The target was the large ribosomal subunit protein uL18c from Gracilaria tenuistipitata var. liui.

Target sequence: MKKKIRGTKNRPRLCVFRSNKHIYAQIIDDTNNKIIATSSTLVILSEQNKKISNDCHAAHKIGQNIAQKSKALGIKKVIFDRQNKIYHGRIKALAEAVREEGIEF

Starting nanobody, numbered sequentially along the chain: EVQLLESGGGEVQPGGSLRLSCAASGFENDNYMDSWYRQAPGKQREWVSVIFIFDFTEYAESVKGRFTISRDNAKNTLYLQMSSLRAEDTAVYYCAKEPLGDGEYDDDYKEYWGQGTLVTVKP

Backbone model:
């Protein structure tokens, strides 16, 4: 039986997913059904009116951004949810950026 | 067979309101993001809004505070409530379902788009 990953307010779930064009990161409190913070190439680059490459460098920047937002909210630890189990490429780059910023998981 | 069908477009005065709908059929799962895009005459298609898990929403800066995305999962219908409409909101509006995936299979990245519905804001 596959167990569902659940985040709390003090240790929320870091959920990472992507589309063909963008990568998304969300900090989720599952006990209150609430997204605490988000970062994505969709939002950031549409606000800056810039073309984005959907590569590992962009993923690293999204990881830095979501980690910085998390720290500003007092979050030190997350539960990393890969969605589909594969830890490589853009997902890996994002996760490593989050750790480099000091978030534990 | 997968289909997205927009409706609710039309002609309105500046400051007016419209509610767009996007009926979805043929989807076997909910591994998609639901979003709205628009394309003004002579311009590239641009993102307008997206709705995520727990009905968390994001908006392009140009429409924040004026547009509201929502959905009714029981009816498989996505909505865009537009208010305080301006001439620059004139565009063909498209709903889209973009896959949520890890990218292991290229066929899993097929995006689905509706045919579009025209919104015209004229004084």
């Amino acid at each position: 039986m596959k167990k569902k990953i659940r985040g709390t307010k003090n240790r929320p779930r870091l959920c990472v997913f992507r589309s063909n064009k963008h990568i998304y990161a969300q900090i989720i409190d599952d006990t209150n059904n609430k997204i605490i913070a988000t970062s994505s190439t969709l939002v950031i680059l549409s606000e800056q009116n810039k073309k984005i490459s959907n590569d590992c460098h962009a993923a690293h920047k999204i990881g830095q951004n979501i980690a910085q937002k998390s720290k500003a909210l007092g979050i030190k630890k997350v539960i990393f949810d890969r969605q589909n189990k594969i830890y490589h490429g853009r997902i890996k780059a994002l996760a490593e950026a989050v750790r480099e910023e000091g978030i534990e998981f | 067979e997968v289909q997205l069908l927009e409706s609710g477009g039309g002609e309105v005065q500046p400051g007016g309101s419209l509610r767009l709908s996007c009926a979805a059929s043929g989807f076997e799962n909910d591994n998609y993001m639901d979003s709205w895009y628009r394309q003004a005459p002579g311009k590239q298609r641009e993102w307008v809004s997206v709705i995520f898990i727990f009905d968390f929403t994001e908006y392009a800066e140009s429409v924040k505070g004026r547009f509201t995305i929502s959905r009714d999962n029981a009816k498989n219908t996505l909505y865009l409530q537009m208010s305080s409409l301006r001439a620059e909101d004139t565009a063909v509006y498209y709903c889209a379902k973009e896959p949520l995936g890890d990218g292991e299979y290229d066929d899993d990245y097929k995006e689905y788009w509706g045919q579009g519905t025209l919104v015209t804001v004229k004084p």

All structures and effects on binding described here were predicted by a model, and none was measured in the laboratory.

## Design 1: positions 54, 102 and 111

The starting nanobody, the first baseline, received F to N at position 54 in CDR2, with D to H at position 102 and E to T at position 111 in CDR3. The original residues had no assignable contacts because the nanobody could not be placed reliably on the target. The substitutions were predicted to compromise affinity and were discarded. Placement remained uncertain, so no contacts explained the result.

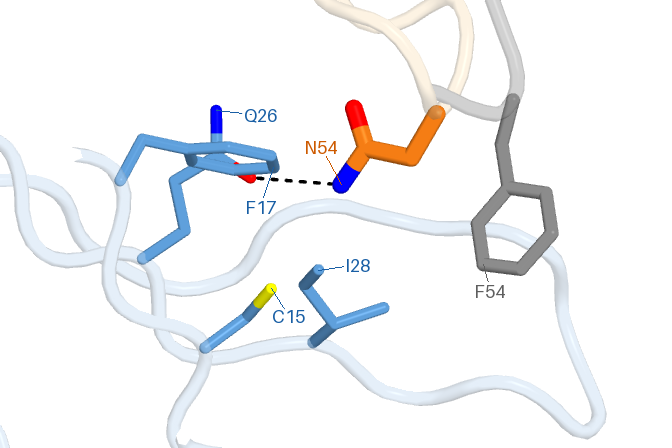
F to N at position 54 near target F17, Q26 and I28 (blue), with the old binder laid onto the new pose, the old side chain in gray and the new one in orange. In every panel, a dashed line is a polar contact in that particular model; a bond that most other predictions lack is treated as absent in the text.

## Design 2: positions 102, 105 and 109

CDR3 of the starting nanobody, whose contacts were undefined, received D to W at position 102, Y to S at position 105 and Y to P at position 109. The model estimated that these substitutions boosted binding, and the design became the baseline.

A defined complex emerged. Binder W102 lay against target V16, F17, R18, I23, K85, R90 and I91, and its backbone hydrogen-bonded to K85. The backbone of binder P109 bonded to target N20, while binder S105 had no consistent partner. The indole plausibly suited this mix of hydrophobic residues and long basic side chains, although no substitution was tested alone.

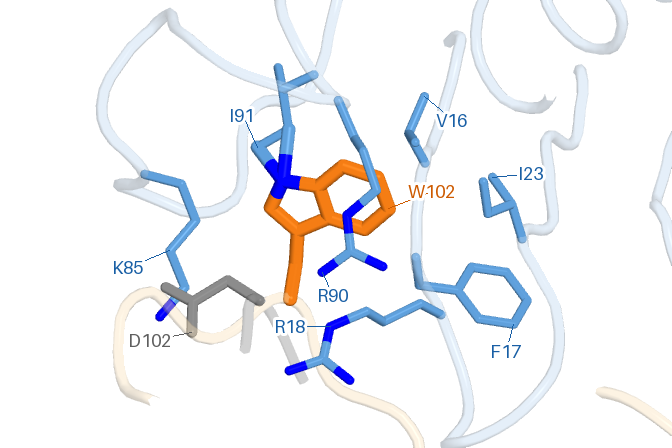
D to W at position 102, with target V16, F17, R18, I23, K85, R90 and I91.

## Design 3: positions 52, 102 and 104

The substitutions were F to L at position 52, W to D at position 102 and E to D at position 104. Binder F52 had rested on target F17 and Y24, W102 had covered the patch around target V16 and I91, and E104 had grazed target K85 and I86. The variant was expected to bind far less tightly than the baseline and was dropped. It no longer docked in a defined way. Losing aromatic contacts from both CDR2 and CDR3 was a likely cause.

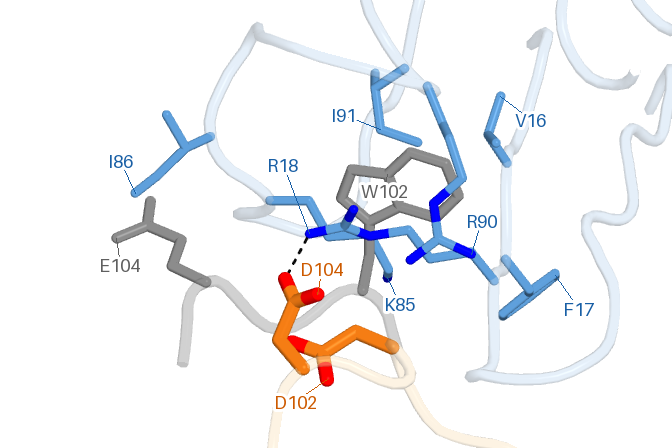
W to D at position 102 and E to D at position 104, with target V16, F17, K85, I86 and I91.

## Design 4: position 109

The only substitution was P to T at position 109, where the proline backbone had hydrogen-bonded to target N20. The modelled grip on the target was slightly tighter than before, and the design became the baseline. Threonine kept the same bond, and binder E104 gained a salt bridge to target R90. Removing the proline ring may have let CDR3 adjust enough to pair these charges.

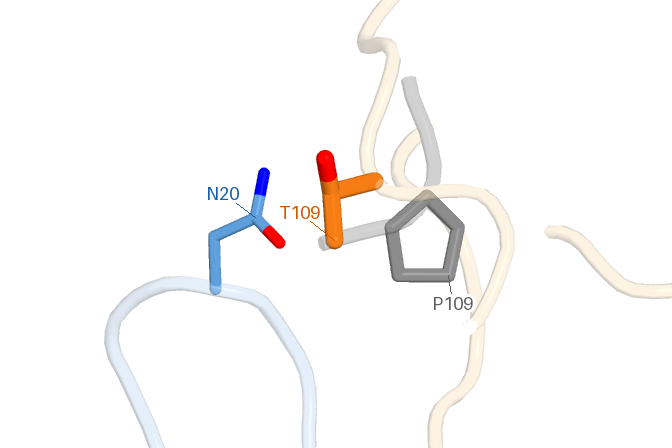
P to T at position 109, with target N20.

## Design 5: position 54

CDR2 received F to G at position 54, removing a ring that had contacted target N33 and K34. Relative to the baseline, this greatly weakened the predicted association, and F54 was retained. The model could no longer position the nanobody reliably. The ring probably anchored CDR2 against this target strand, though the flexibility of glycine may also have unsettled the loop.

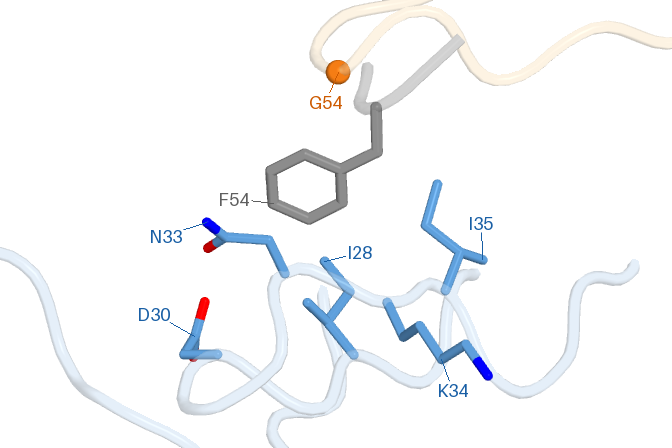
F to G at position 54, with target I28, D30, N33, K34 and I35.

## Design 6: position 103

CDR3 received G to E at position 103, where the glycine backbone had hydrogen-bonded to target R18. The substitution compromised predicted affinity and was not kept.

Binder E103 formed salt bridges with target R18 and R90, bonded to the R90 backbone and touched G89, R90 and I91. Binder M33, F52 and F54 also gained contacts. However, binder E104 lost its salt bridge to target R90, and W102 lost contact with target F17. The new carboxylate may have competed with its neighbor while sitting unfavorably close to a hydrophobic surface.

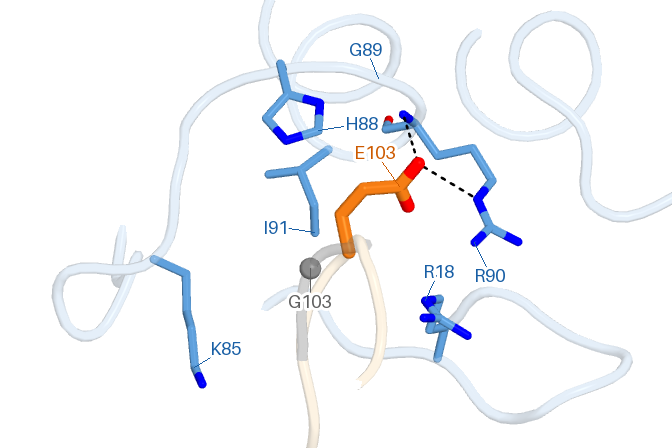
G to E at position 103, with target R18, G89, R90 and I91.

## Design 7: positions 54 and 56

This design combined F to Q at position 54 with F to Q at position 56. The first ring had lain against target N33 and K34, and the second against target I35 and T38. The model estimated that binding was greatly diminished, so the baseline stood. No dependable binding orientation remained. Flexible, polar glutamines apparently could not replace the flat nonpolar rings, although the role of position 56 was not isolated.

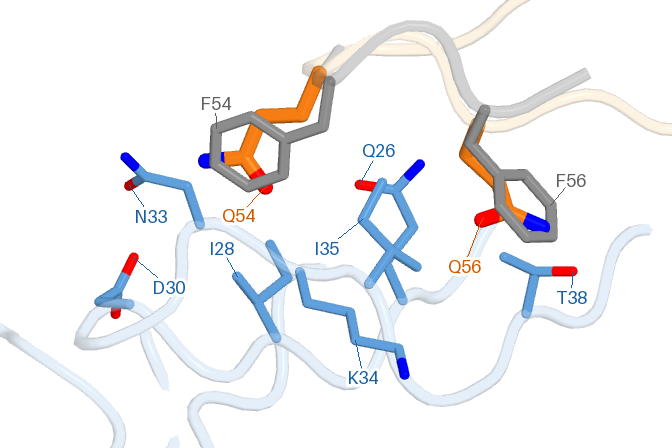
F to Q at positions 54 and 56, with target N33, K34, I35 and T38.

## Design 8: positions 103 and 109

The substitutions were G to I at position 103 and T to P at position 109. The old residues had made backbone hydrogen bonds to target R18 and N20, respectively. The variant was expected to bind far more tightly than the baseline and replaced it.

Binder I103 nestled against target V16, F17, I23, R90 and I91, and its backbone bonded to R90. Binder W102 gave up target F17, while E104 gained hydrogen bonds to target R90 and the I91 backbone. Binder P109 kept the bond to target N20. Because the sequence differed from design 2 only at position 103, the gain could be assigned to isoleucine. Its branched, nonpolar side chain probably filled a hydrophobic site that glycine could not fill and glutamate suited poorly.

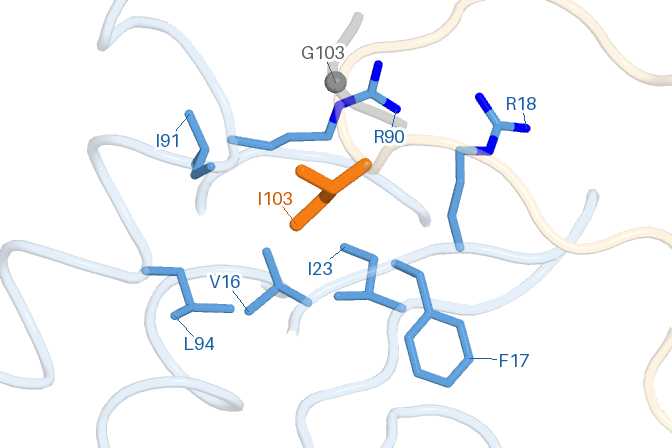
G to I at position 103, with target V16, F17, I23, R90 and I91.

## Design 9: position 53

CDR2 received I to L at position 53, which had been in contact with target I35. The predicted grip was about as tight as before, and the baseline was kept. Leucine only brushed target I35, and binder E111 lost contact with target N20, suggesting that neither contact contributed much.

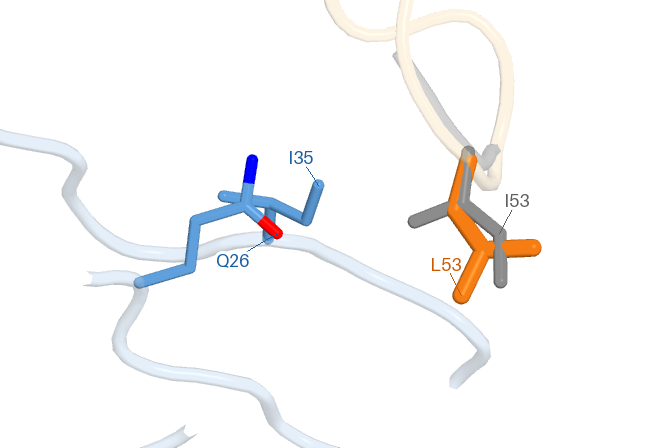
I to L at position 53, with target Q26 and I35.

## Design 10: positions 52, 101 and 109

The substitutions were F to T at position 52, G to W at position 101 and P to H at position 109. Binder F52 had touched target Y24, while the backbones of G101 and P109 had bonded to target R18 and N20, respectively. Relative to the baseline, the computed association was much weaker, and the design was discarded.

Both backbone bonds survived, but binder T52 made only glancing contact with target Q26. Binder I53 lost target I35, and F54 lost target N33 while gaining F17. Removing the ring at position 52 may have unseated CDR2, though the other substitutions could also have contributed.

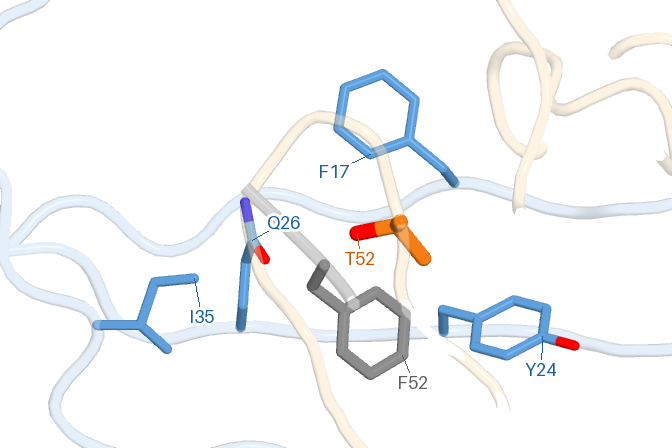
F to T at position 52, with target F17, Y24, Q26 and I35.

## Design 11: position 100

CDR3 received L to V at position 100, where leucine had leaned on target F17. The substitution left predicted affinity essentially intact and was not carried forward. Valine still reached target F17, so a smaller aliphatic side chain appeared sufficient. Contacts of binder W47 with target S46 and binder E58 with target T38 were lost, as was a close approach of like charges between binder E61 and target E47.

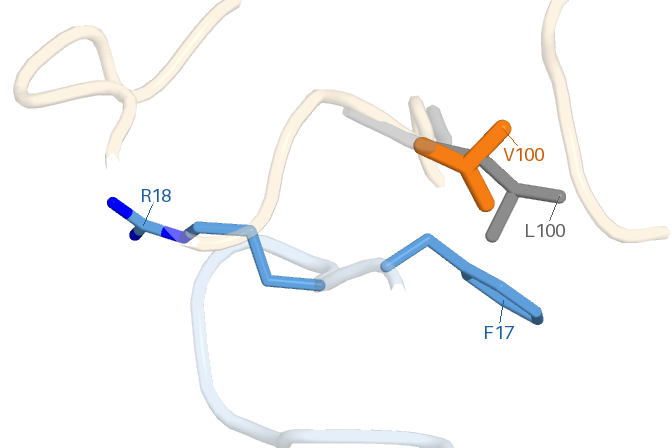
L to V at position 100, with target F17 and R18.

## Design 12: positions 56, 102 and 111

This design combined F to H at position 56, W to D at position 102 and E to D at position 111. Binder F56 had contacted target I35 and T38, and E111 had touched target N20. Binder W102 by now lay against target R82, Q83, K85 and I91. The model estimated little change in binding, and the baseline stood.

Binder H56 preserved the ring contacts, D102 formed a salt bridge with target K85, and D111 hydrogen-bonded to target N20. With binder I103 occupying the hydrophobic site, position 102 could apparently trade bulk for a charge pair.

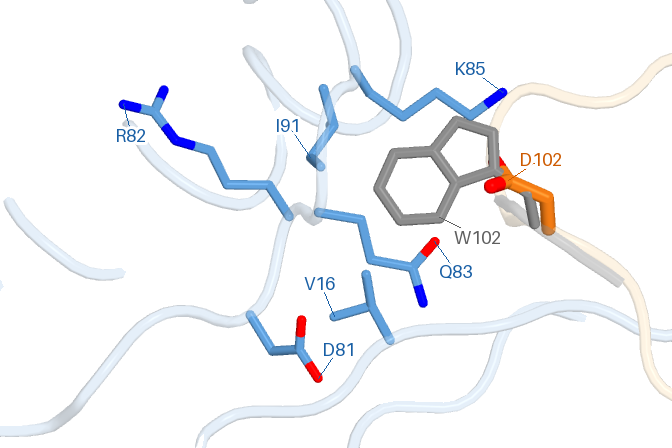
W to D at position 102, with target R82, Q83, K85 and I91.

## Design 13: positions 102, 104 and 109

The substitutions were W to D at position 102, E to D at position 104 and P to D at position 109. Binder W102 had rested on the target loop around K85, E104 had engaged target G89, R90 and I91, and P109 had bonded to target N20. The variant was expected to bind about as well as the baseline, which was retained.

Binder D102 paired with target K85, D104 kept the salt bridge and hydrogen bonds around target R90, and D109 kept the backbone bond to target N20. The first two substitutions had also appeared in design 3, so that earlier loss probably reflected the leucine at position 52, the absence of I103, or both.

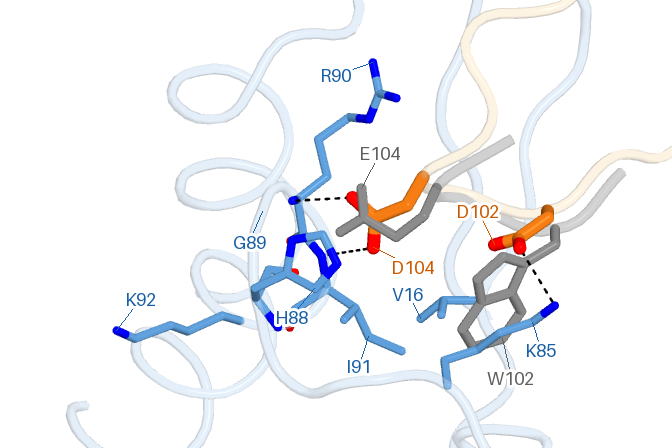
E to D at position 104 and W to D at position 102, with target K85, G89, R90 and I91.

## Design 14: positions 52, 101 and 105

This design carried F to Y at position 52, G to W at position 101 and S to W at position 105. Binder F52 had contacted target Y24, G101 had bonded to the target R18 backbone, and the S105 backbone had bonded to target R18 and R90. The modelled grip was looser than before, and the design was not adopted.

Binder Y52 stayed on target Y24, and W101 kept its bond while also pressing against target R18. However, binder W105 lost the bond to target R90, and W102 no longer lay against target R82 or I91, although it bonded to the R82 backbone. The added indoles may have crowded CDR3, but their effects were not separated from that of the tyrosine.

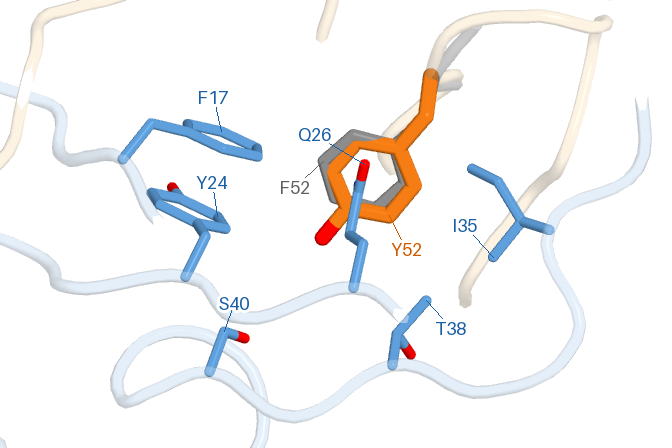
F to Y at position 52, with target F17, Y24, Q26 and I35.

## Final design and target preferences

Design 8 was the best overall, with far better predicted binding than the start and an interface modelled with moderate confidence. It carried D to W at position 102, G to I at position 103, Y to S at position 105 and Y to P at position 109.

Final sequence: EVQLLESGGGEVQPGGSLRLSCAASGFENDNYMDSWYRQAPGKQREWVSVIFIFDFTEYAESVKGRFTISRDNAKNTLYLQMSSLRAEDTAVYYCAKEPLGWIESDDDPKEYWGQGTLVTVKP

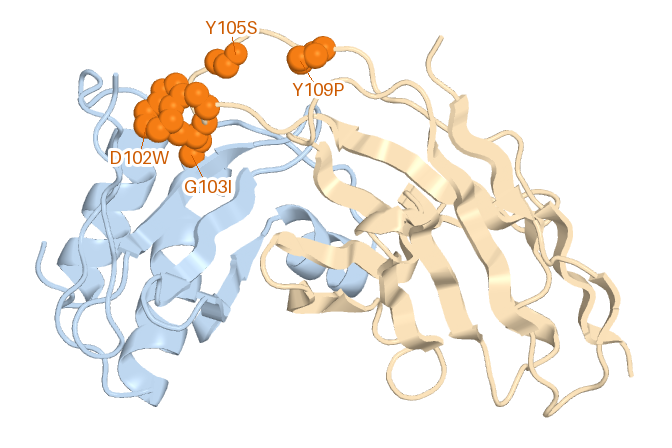
The final complex, with the target in pale blue, the binder in pale orange and side chains that differ from the start as orange spheres.

The predictions most clearly favored a hydrophobic side chain, here isoleucine, at binder position 103, set against target V16, F17, I23 and I91. Around it, the favored designs placed acidic residues by target arginines: E or D at position 104 and D106 by target R90, and binder D108 by target R18. With I103 present, position 102 accepted W or D, and position 100 accepted L or V against target F17. Position 109 reached target N20 through its backbone and tolerated P, T or D.

In CDR2, the predictions favored rings along the target strands: F52 on target Y24, F54 on target N33 and K34, and F or H at position 56 on target I35 and T38. They disfavored glycine at position 54 and glutamate at position 103, despite the latter's salt bridges. On the less direct evidence of combined substitutions, they also argued against replacing F52, placing polar amides at positions 54 and 56, and adding tryptophan at position 101 or 105.